**Redesigning a minibinder against a retropepsin-like domain**

How does a small protein hold a surface that is greasy in one place, acidic in another, and edged by a strand whose backbone still has hydrogen bonds to offer? Nonpolar side chains suit the first, positive or neutral polar ones the second, and a well-aligned binder strand the third. The target is a retropepsins domain-containing protein from an uncultured archaeon; retropepsins are aspartic proteases. The binder is a 71-residue minibinder. All structures and outcomes here are computed, and no experiment has yet tested any of them.

Target sequence: MNPEIYYDYVDSDPVVPVRIIASSISNKYLAFLDTGSDGIAIPRELWEKLELSQNYPVRIQSVTGLSWSYIDTIMIEIFGDKHEVPAVMSDDPEILIGMEILKKYIVCFDGIKKRVAVRKS

Starting binder sequence: GDPVEVRVVKKDGKYYLLVEENGKKTPVEIPADYVPDELKDKVEDEEFPDVPPGPYTPMRFNGIIAAVPER

Predicted complex (target, then binder):
């Protein structure tokens, strides 16, 4: 039987701890679970603080015009497992965890108990 | 190297990311529902050569669509 991990919502949001592992440093942060995203979004300020790679700069079309970002493959630890996943630098202040991670788990968003339950099948 | 430019375009009723990297344009077909409704009216038809699918995976990041290189 696979263990189930529970995370209480933070301010009514499904926010969980994530560790971002850079080459010489790793830190824990809170991240939003976002089924409308695929990869991992990292805020610009955090990208810079962790000195994540600037070797793949991109210009991305959005509704408001072209914006500059970076794409990198990063190592994270979430739900007790390490993952190597694509990440994009974002101008939003929140870290987003998308379906590239969530698809590997059974994830239950419990609005009555205000918690997330996570289990591998 | 030069930054990778990614635009959303249409051709023959289908949506694509048009990825320009190192002077080479590579179309990557995306589902229409990847494109935010607010952007759909602004996406224009474009002509580009038929090329093999490039080494990119389209990924969404809260309403932004990026072309992630496959490596």
């Amino acid at each position: 039987m696979n263990p189930e991990i529970y995370y209480d919502y933070v301010d009514s949001d499904p926010v969980v701890p994530v560790r971002i592992i850079a080459s010489s440093i790793s830190n824990k942060y809170l991240a939003f679970l976002d089924t409308g995203s695929d990869g991992i979004a990292i805020p610009r300020e955090l990208w810079e603080k962790l000195e994540l790679s600037q070797n793949y700069p991109v210009r991305i079309q959005s509704v408001t015009g072209l914006s500059w970002s970076y794409i990198d493959t990063i190592m994270i630890e979430i739900f007790g497992d390490k993952h190597e996943v694509p990440a994009v630098m974002s101008d939003d202040p929140e870290i987003l965890i998308g379906m590239e991670i969530l698809k590997k788990y059974i994830v239950c968003f419990d609005g009555i108990k205000k918690r997330v339950a996570v289990r591998k099948s | 190297g030069d930054p990778v430019e990614v635009r959303v375009v249409k051709k023959d009723g289908k949506y694509y990311l048009l990825v320009e990297e190192n002077g080479k344009k590579t179309p990557v077909e995306i589902p229409a529902d990847y494109v935010p409704d607010e952007l759909k009216d602004k996406v224009e038809d474009e002509e580009f050569p038929d090329v093999p699918p490039g080494p990119y995976t389209p990924m969404r990041f809260n309403g932004i669509i990026a072309a992630v290189p496959e490596r």

In the starting model, binder strand 1 (V4, V6, V8) runs along target residues Y56 to Q61, sharing backbone hydrogen bonds. Binder strand 4 brings R60 to the acidic D38 and F61 to a nonpolar patch around I40 and V88. Each mutant below is compared with the working design, meaning the best one so far.

1. Gain, loss or no change from V8S/F61L? In the starting design, V8 on strand 1 makes a backbone hydrogen bond to target Q61, while F61 on strand 4 lies against target G39, I40, A41 and V88. The prediction is a loss, and a large one. The model no longer places the binder with confidence, so there are no new contacts to read. Leucine is still nonpolar but lacks the aromatic ring, which may matter; the pair cannot show which substitution does the harm. The starting design stays.

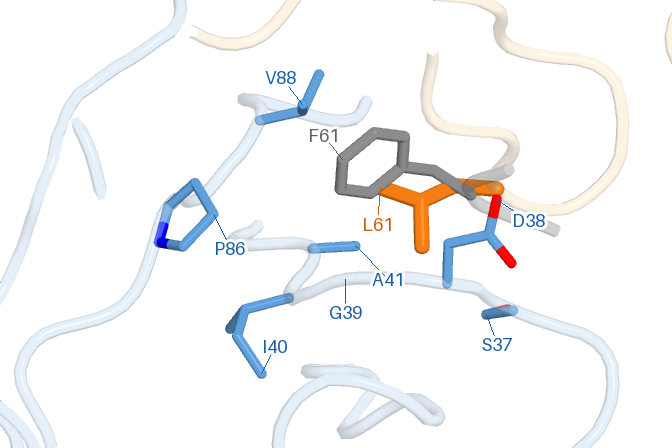
Close-up of F61L near target residues G39, I40, A41 and V88, with the old side chain in gray, the new one in orange and the target's residues in blue. In every panel, a dashed line is a polar contact in that particular model; only those that persist from model to model count as bonds in the text.

2. Does the binder bind the target better with F61K? Here F61, with its contacts to target G39, I40, A41 and V88, is replaced alone. No, it is predicted to bind far worse. Again no dependable placement emerges. A likely reason is that lysine brings a positive charge to a largely nonpolar patch. The working design is unchanged.

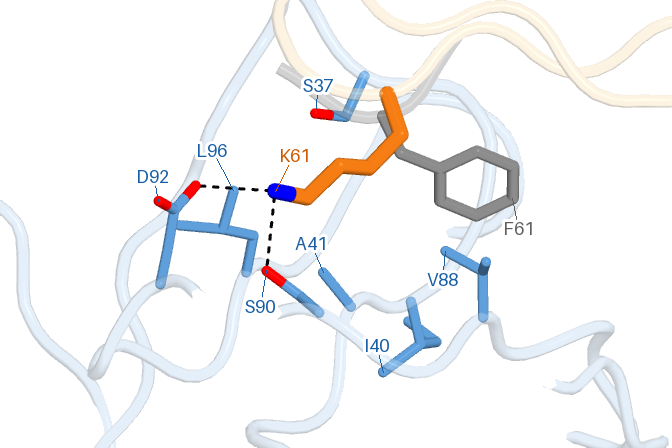
Close-up of F61K with target residues I40, A41, V88 and D92.

3. If the binder carried A67K, would its binding to the target get stronger? A67, on strand 5, only grazes target I71. No, it is expected to weaken, and by a large margin. The model offers no reliable pose. A long, charged side chain replaces a very small one, which may disturb this strand, but the contacts do not show how. A67 is kept.

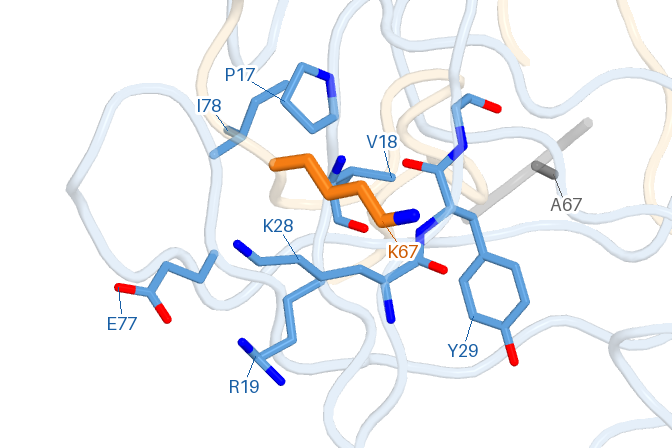
Close-up of A67K, laid onto the earlier design's pose, with target residues V18, Y29, L30 and I78 among those drawn.

4. What is the net effect on binding when the working design is altered to give the E21V/F61E variant? E21, on strand 2, hydrogen-bonds to target Y56 and rests against it; F61 fills the same nonpolar patch as before. The computed result is a large net loss. The binder's position is once more uncertain. Glutamate puts a negative charge where the phenylalanine ring sat, and valine cannot replace E21's side-chain hydrogen bond; either could contribute. Neither substitution is carried forward.

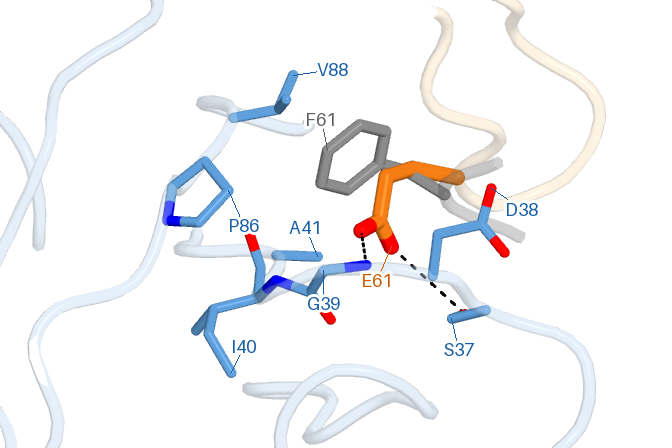
Close-up of F61E with target residues G39, I40, A41 and V88.

5. Gain, loss or no change from P69D? P69, near the end of the binder on strand 5, sits against the ring of target Y56. A loss is predicted, again a large one. No trustworthy pose remains. Aspartate trades a nonpolar surface for a charged one, a plausible reason for the drop. P69 stays.

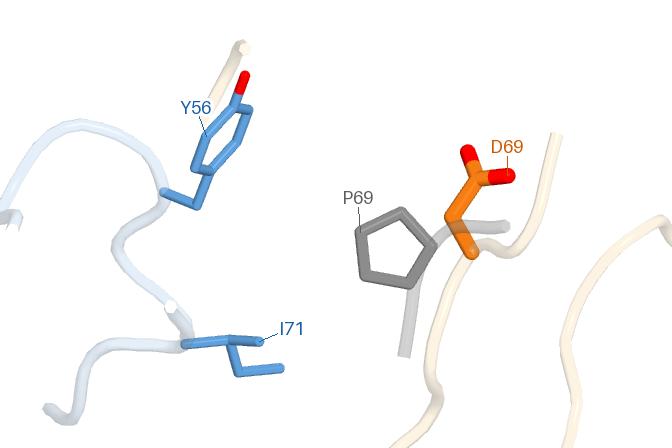
Close-up of P69D with target residues Y56 and I71.

6. Does the binder bind the target better with V6T? V6, in the middle of strand 1, shares backbone hydrogen bonds with target R59 and Q61. Yes, better, according to the model. T6 keeps those bonds, while binder P3 now reaches target V58 and binder L39 reaches Q61. These small shifts explain the gain only in part; the polar threonine may simply suit this position better than valine. V6T is carried forward.

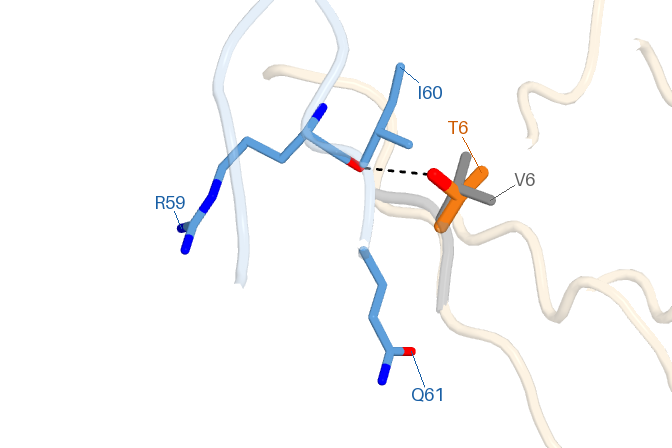
Close-up of V6T with target residues R59, I60 and Q61.

7. If the binder carried R60E, would its binding to the target get stronger? R60, on strand 4, forms a salt bridge with target D38 and also bonds to it through the backbone. No, it is predicted to weaken greatly. The model loses its confident placement. Charge offers a simple explanation: glutamate would set a negative group against the negative D38. R60 remains.

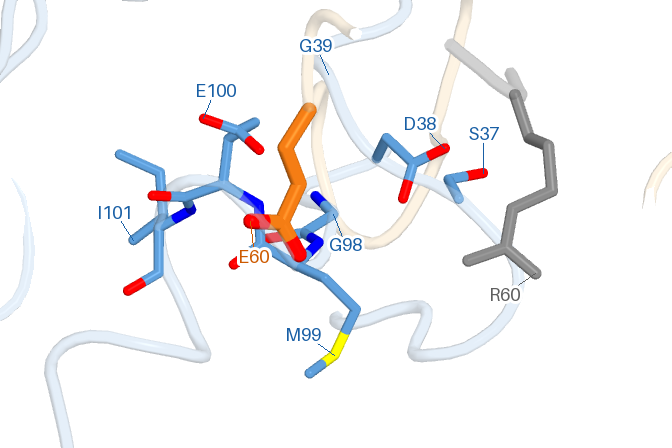
Close-up of R60E, laid onto the earlier design's pose, with target residues S37, D38, G39 and E100.

8. What is the net effect on binding when the working design is altered to give the P36I variant? P36 lies in a loop and touches target V63. No net effect is predicted. I36 has only slight contact with V63, but binder E38 now leans on that same residue. One contact may make up for the other. The working design keeps P36.

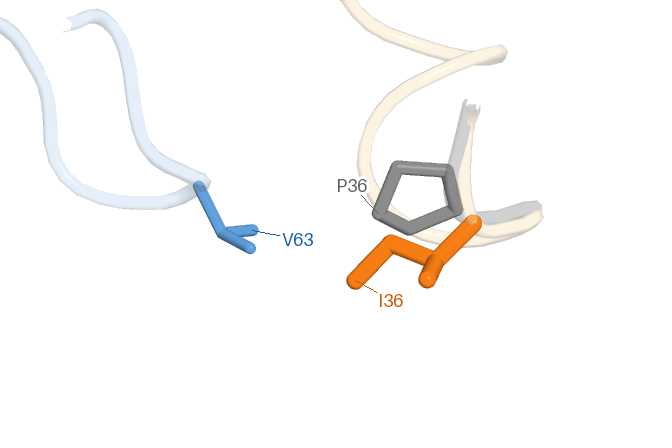
Close-up of P36I with target residue V63.

9. Gain, loss or no change from V4E/R71K? V4, on strand 1, rests against target Y56 and shares backbone hydrogen bonds with P57 and R59; R71, in the end loop, makes only light contact with target T73. The prediction is a large loss. E4 shifts to V58 and keeps only the backbone bonding with R59, while binder E21 loses its contacts with Y56 and P3 loses V58. The charge at position 4 may be unwelcome in this nonpolar spot, though the two substitutions were not separated. Both are dropped.

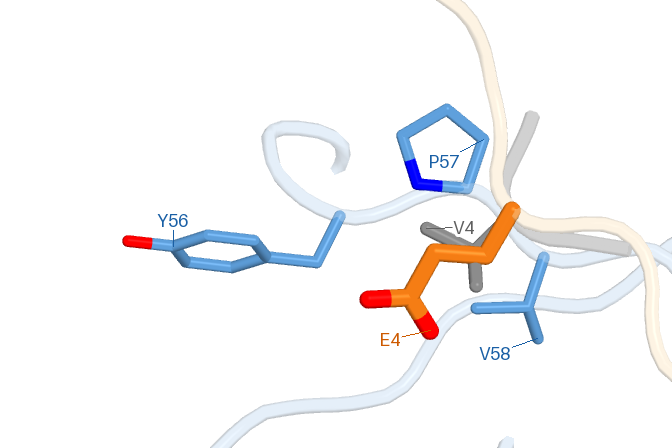
Close-up of V4E with target residues Y56, P57 and V58.

10. Does the binder bind the target better with T6M/A66M? T6 shares backbone hydrogen bonds with target R59 and Q61; A66, on strand 5, lightly touches I60 and I71. Yes, better, by prediction. M6 keeps the backbone bonds and adds contact with V58, while M66 covers I60, I71 and V88. The backbone bond from binder V8 to Q61 is lost. Longer nonpolar side chains against nonpolar target residues probably help, but the pair shares the credit. Both methionines join the working design.

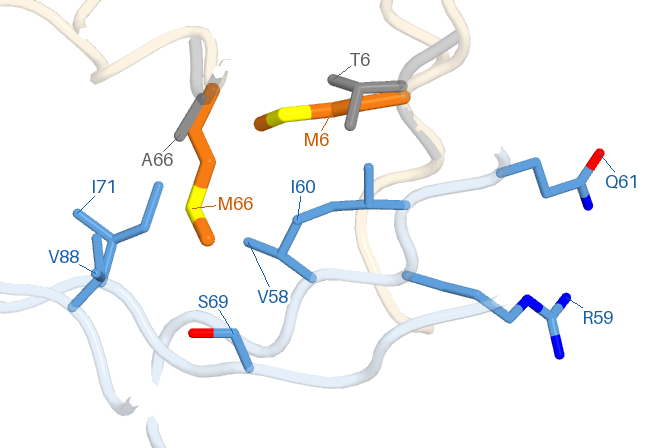
Close-up of T6M and A66M with target residues V58, I60, I71 and V88.

11. If the binder carried N62E, would its binding to the target get stronger? N62 sits in a loop, with a backbone hydrogen bond to target S37, a side-chain hydrogen bond to D92 and contact with L96. No, the model expects it to weaken. E62 keeps S37 and L96 but loses the bond to D92, and its negative charge now lies close to both D34 and D92. Repulsion between like charges is the likely cause. N62 stays.

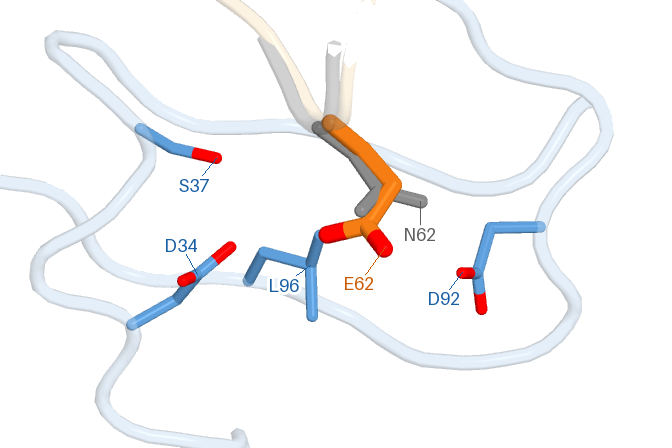
Close-up of N62E with target residues D34, S37, D92 and L96.

12. What is the net effect on binding when the working design is altered to give the Y56W/R60K variant? The binder's own Y56 only brushes the target's Y56, while R60 holds D38 by a salt bridge and backbone hydrogen bonds. A large net loss is predicted. K60 keeps the salt bridge and backbone bonds, and its side chain adds a hydrogen bond to the backbone of G36. Elsewhere, binder E21 loses its hydrogen bond to target Y56 and E5 loses contact with R59. The contacts do not fully explain so large a drop, nor say which substitution causes it. Neither is kept.

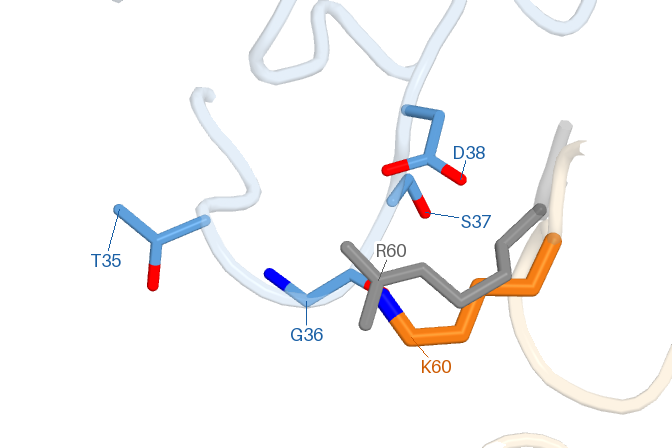
Close-up of R60K with target residues T35, G36, S37 and D38.

13. Gain, loss or no change from V4K/F61V? V4 touches target Y56 and bonds through its backbone to P57 and R59; F61 lies against G39, I40 and V88. A large loss is predicted. K4 keeps all of V4's listed contacts, whereas V61 loses I40 and meets A41 instead. Valine's smaller, non-aromatic side chain may fill the patch less well, but the charge at position 4 could also count. The working design is unchanged.

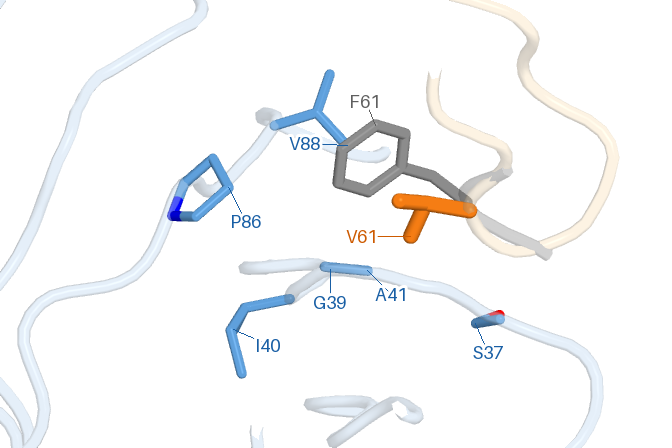
Close-up of F61V with target residues G39, I40, A41 and V88.

14. Does the binder bind the target better with V8Q? V8, on strand 1, now has only marginal contact with target Q61. Yes, better, the model predicts. Q8 shares backbone hydrogen bonding with Q61 and touches S62, and binder Y34 gains a hydrogen bond to D38. A polar side chain plausibly suits the neighborhood of S62. V8Q is carried forward.

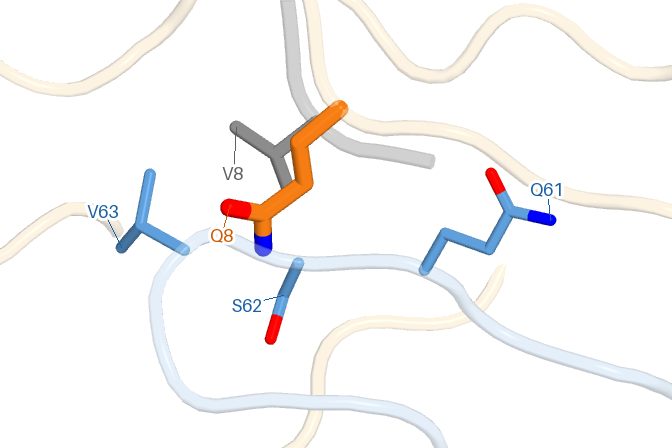
Close-up of V8Q with target residues Q61, S62 and V63.

15. If the binder carried M6V, would its binding to the target get stronger? M6 touches target V58 and I60 and shares backbone hydrogen bonds with R59 and Q61; this substitution restores the starting residue. No, it is predicted to weaken instead. V6 keeps the backbone bonds and I60 but loses V58, and binder Y34 loses its bond to D38. The shorter side chain may simply cover less of the target. M6 stays.

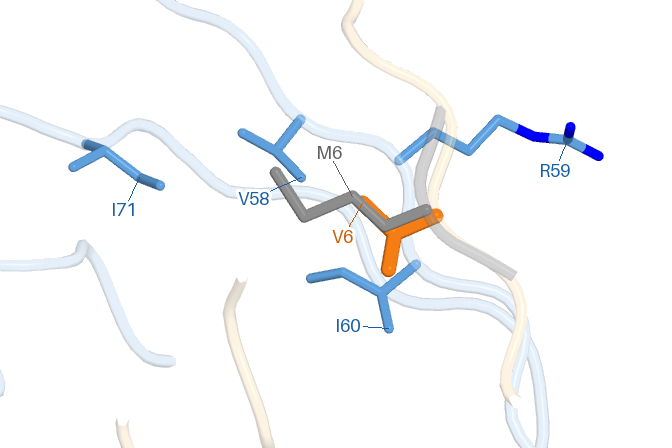
Close-up of M6V with target residues V58, R59, I60 and I71.

16. What is the net effect on binding when the working design is altered to give the L39Y variant? L39, on helix 1, rests against target V63. No net effect is predicted. Y39 keeps V63 and adds T64, while binder K42 loses its contact with V63. The gain and the loss may offset each other. L39 is retained.

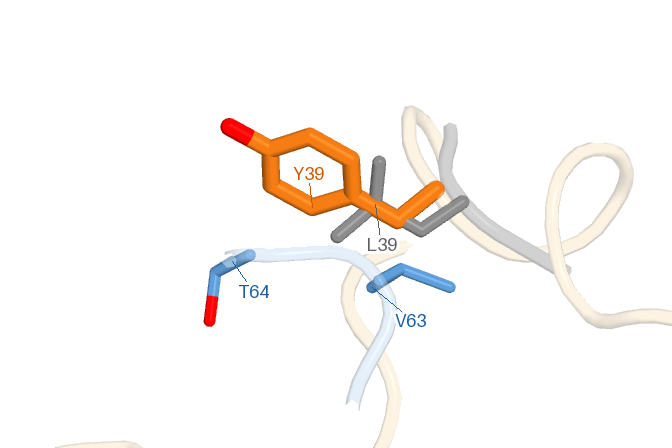
Close-up of L39Y with target residues V63 and T64.

17. Gain, loss or no change from M6Q? M6 still touches V58 and I60 and bonds through its backbone to R59 and Q61. No change is predicted. Q6 loses V58 but keeps the rest, so contact with V58 alone does not seem decisive. Glutamine is polar but similar in length to methionine, which may be why it is tolerated. The working design keeps M6.

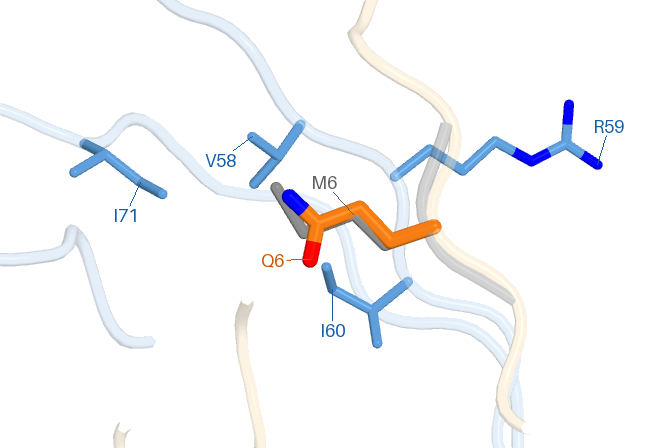
Close-up of M6Q with target residues V58, R59, I60 and I71.

18. Does the binder bind the target better with P69L? P69 now touches both target Y56 and I71. No, far worse, by prediction. L69 keeps Y56 but loses I71, and binder P3 loses W68. Since leucine is also nonpolar, greasiness alone is evidently not enough here, and the lost contacts account for only part of the size of the drop. P69 stays.

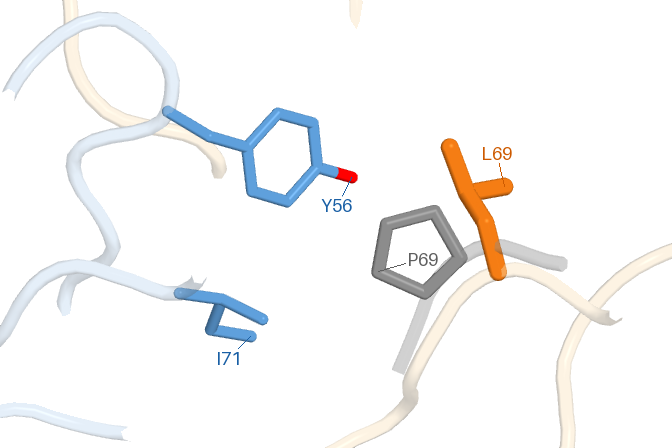
Close-up of P69L with target residues Y56 and I71.

19. If the binder carried P3V, would its binding to the target get stronger? P3, in the loop before strand 1, touches target P57, V58, R59 and W68. No, binding is expected to stay about the same. V3 keeps all but R59, though binder Y34 loses its hydrogen bond to D38. Valine is nonpolar too, which probably preserves most of the fit. P3 is kept.

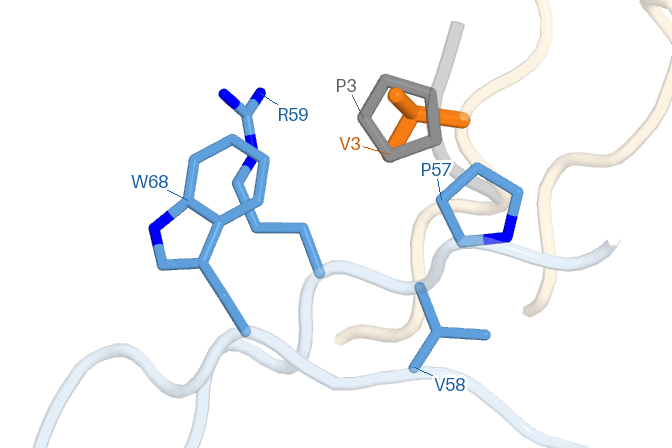
Close-up of P3V with target residues P57, V58, R59 and W68.

The best design is therefore the one carrying V6M/V8Q/A66M relative to the start, and it is predicted to bind far better than the starting binder.

Final binder sequence: GDPVEMRQVKKDGKYYLLVEENGKKTPVEIPADYVPDELKDKVEDEEFPDVPPGPYTPMRFNGIIMAVPER

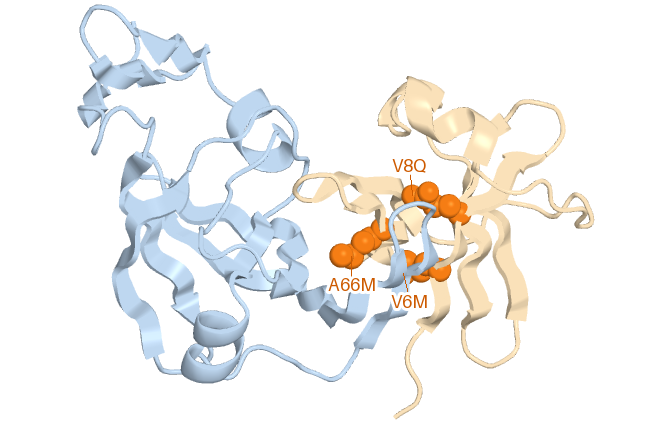
The whole final complex, with the target in pale blue, the binder in pale orange and the side chains that differ from the start shown as orange spheres.

What does this target want from a binder? The predictions favor phenylalanine at position 61, against G39, I40 and V88: lysine alone is far worse there, and leucine, glutamate and valine all appear in pairs that fail badly. Position 60 calls for a positive charge facing D38. Glutamate is strongly disfavored, and arginine is the safer choice, since lysine was seen only alongside Y56W. Next to it, N62 suits the acidic surroundings of D34 and D92, where another negative charge costs binding.

Along strand 1, backbone pairing with R59 and Q61 is worth preserving. At position 6, methionine and glutamine are predicted to perform alike, and valine falls behind. Position 8 favors glutamine beside S62. At position 4, valine is the prudent choice, as both charged replacements came in failing pairs.

On strand 5, proline at 69 outperforms both aspartate and leucine, and position 67 should not take lysine. Methionine at 66 covers I60, I71 and V88, though its benefit was seen only together with T6M. Positions 3, 36 and 39 are more forgiving, each accepting the one alternative tried with little predicted change. Above all, the model advises against placing charge in the nonpolar patch or negative charge beside the target's aspartates.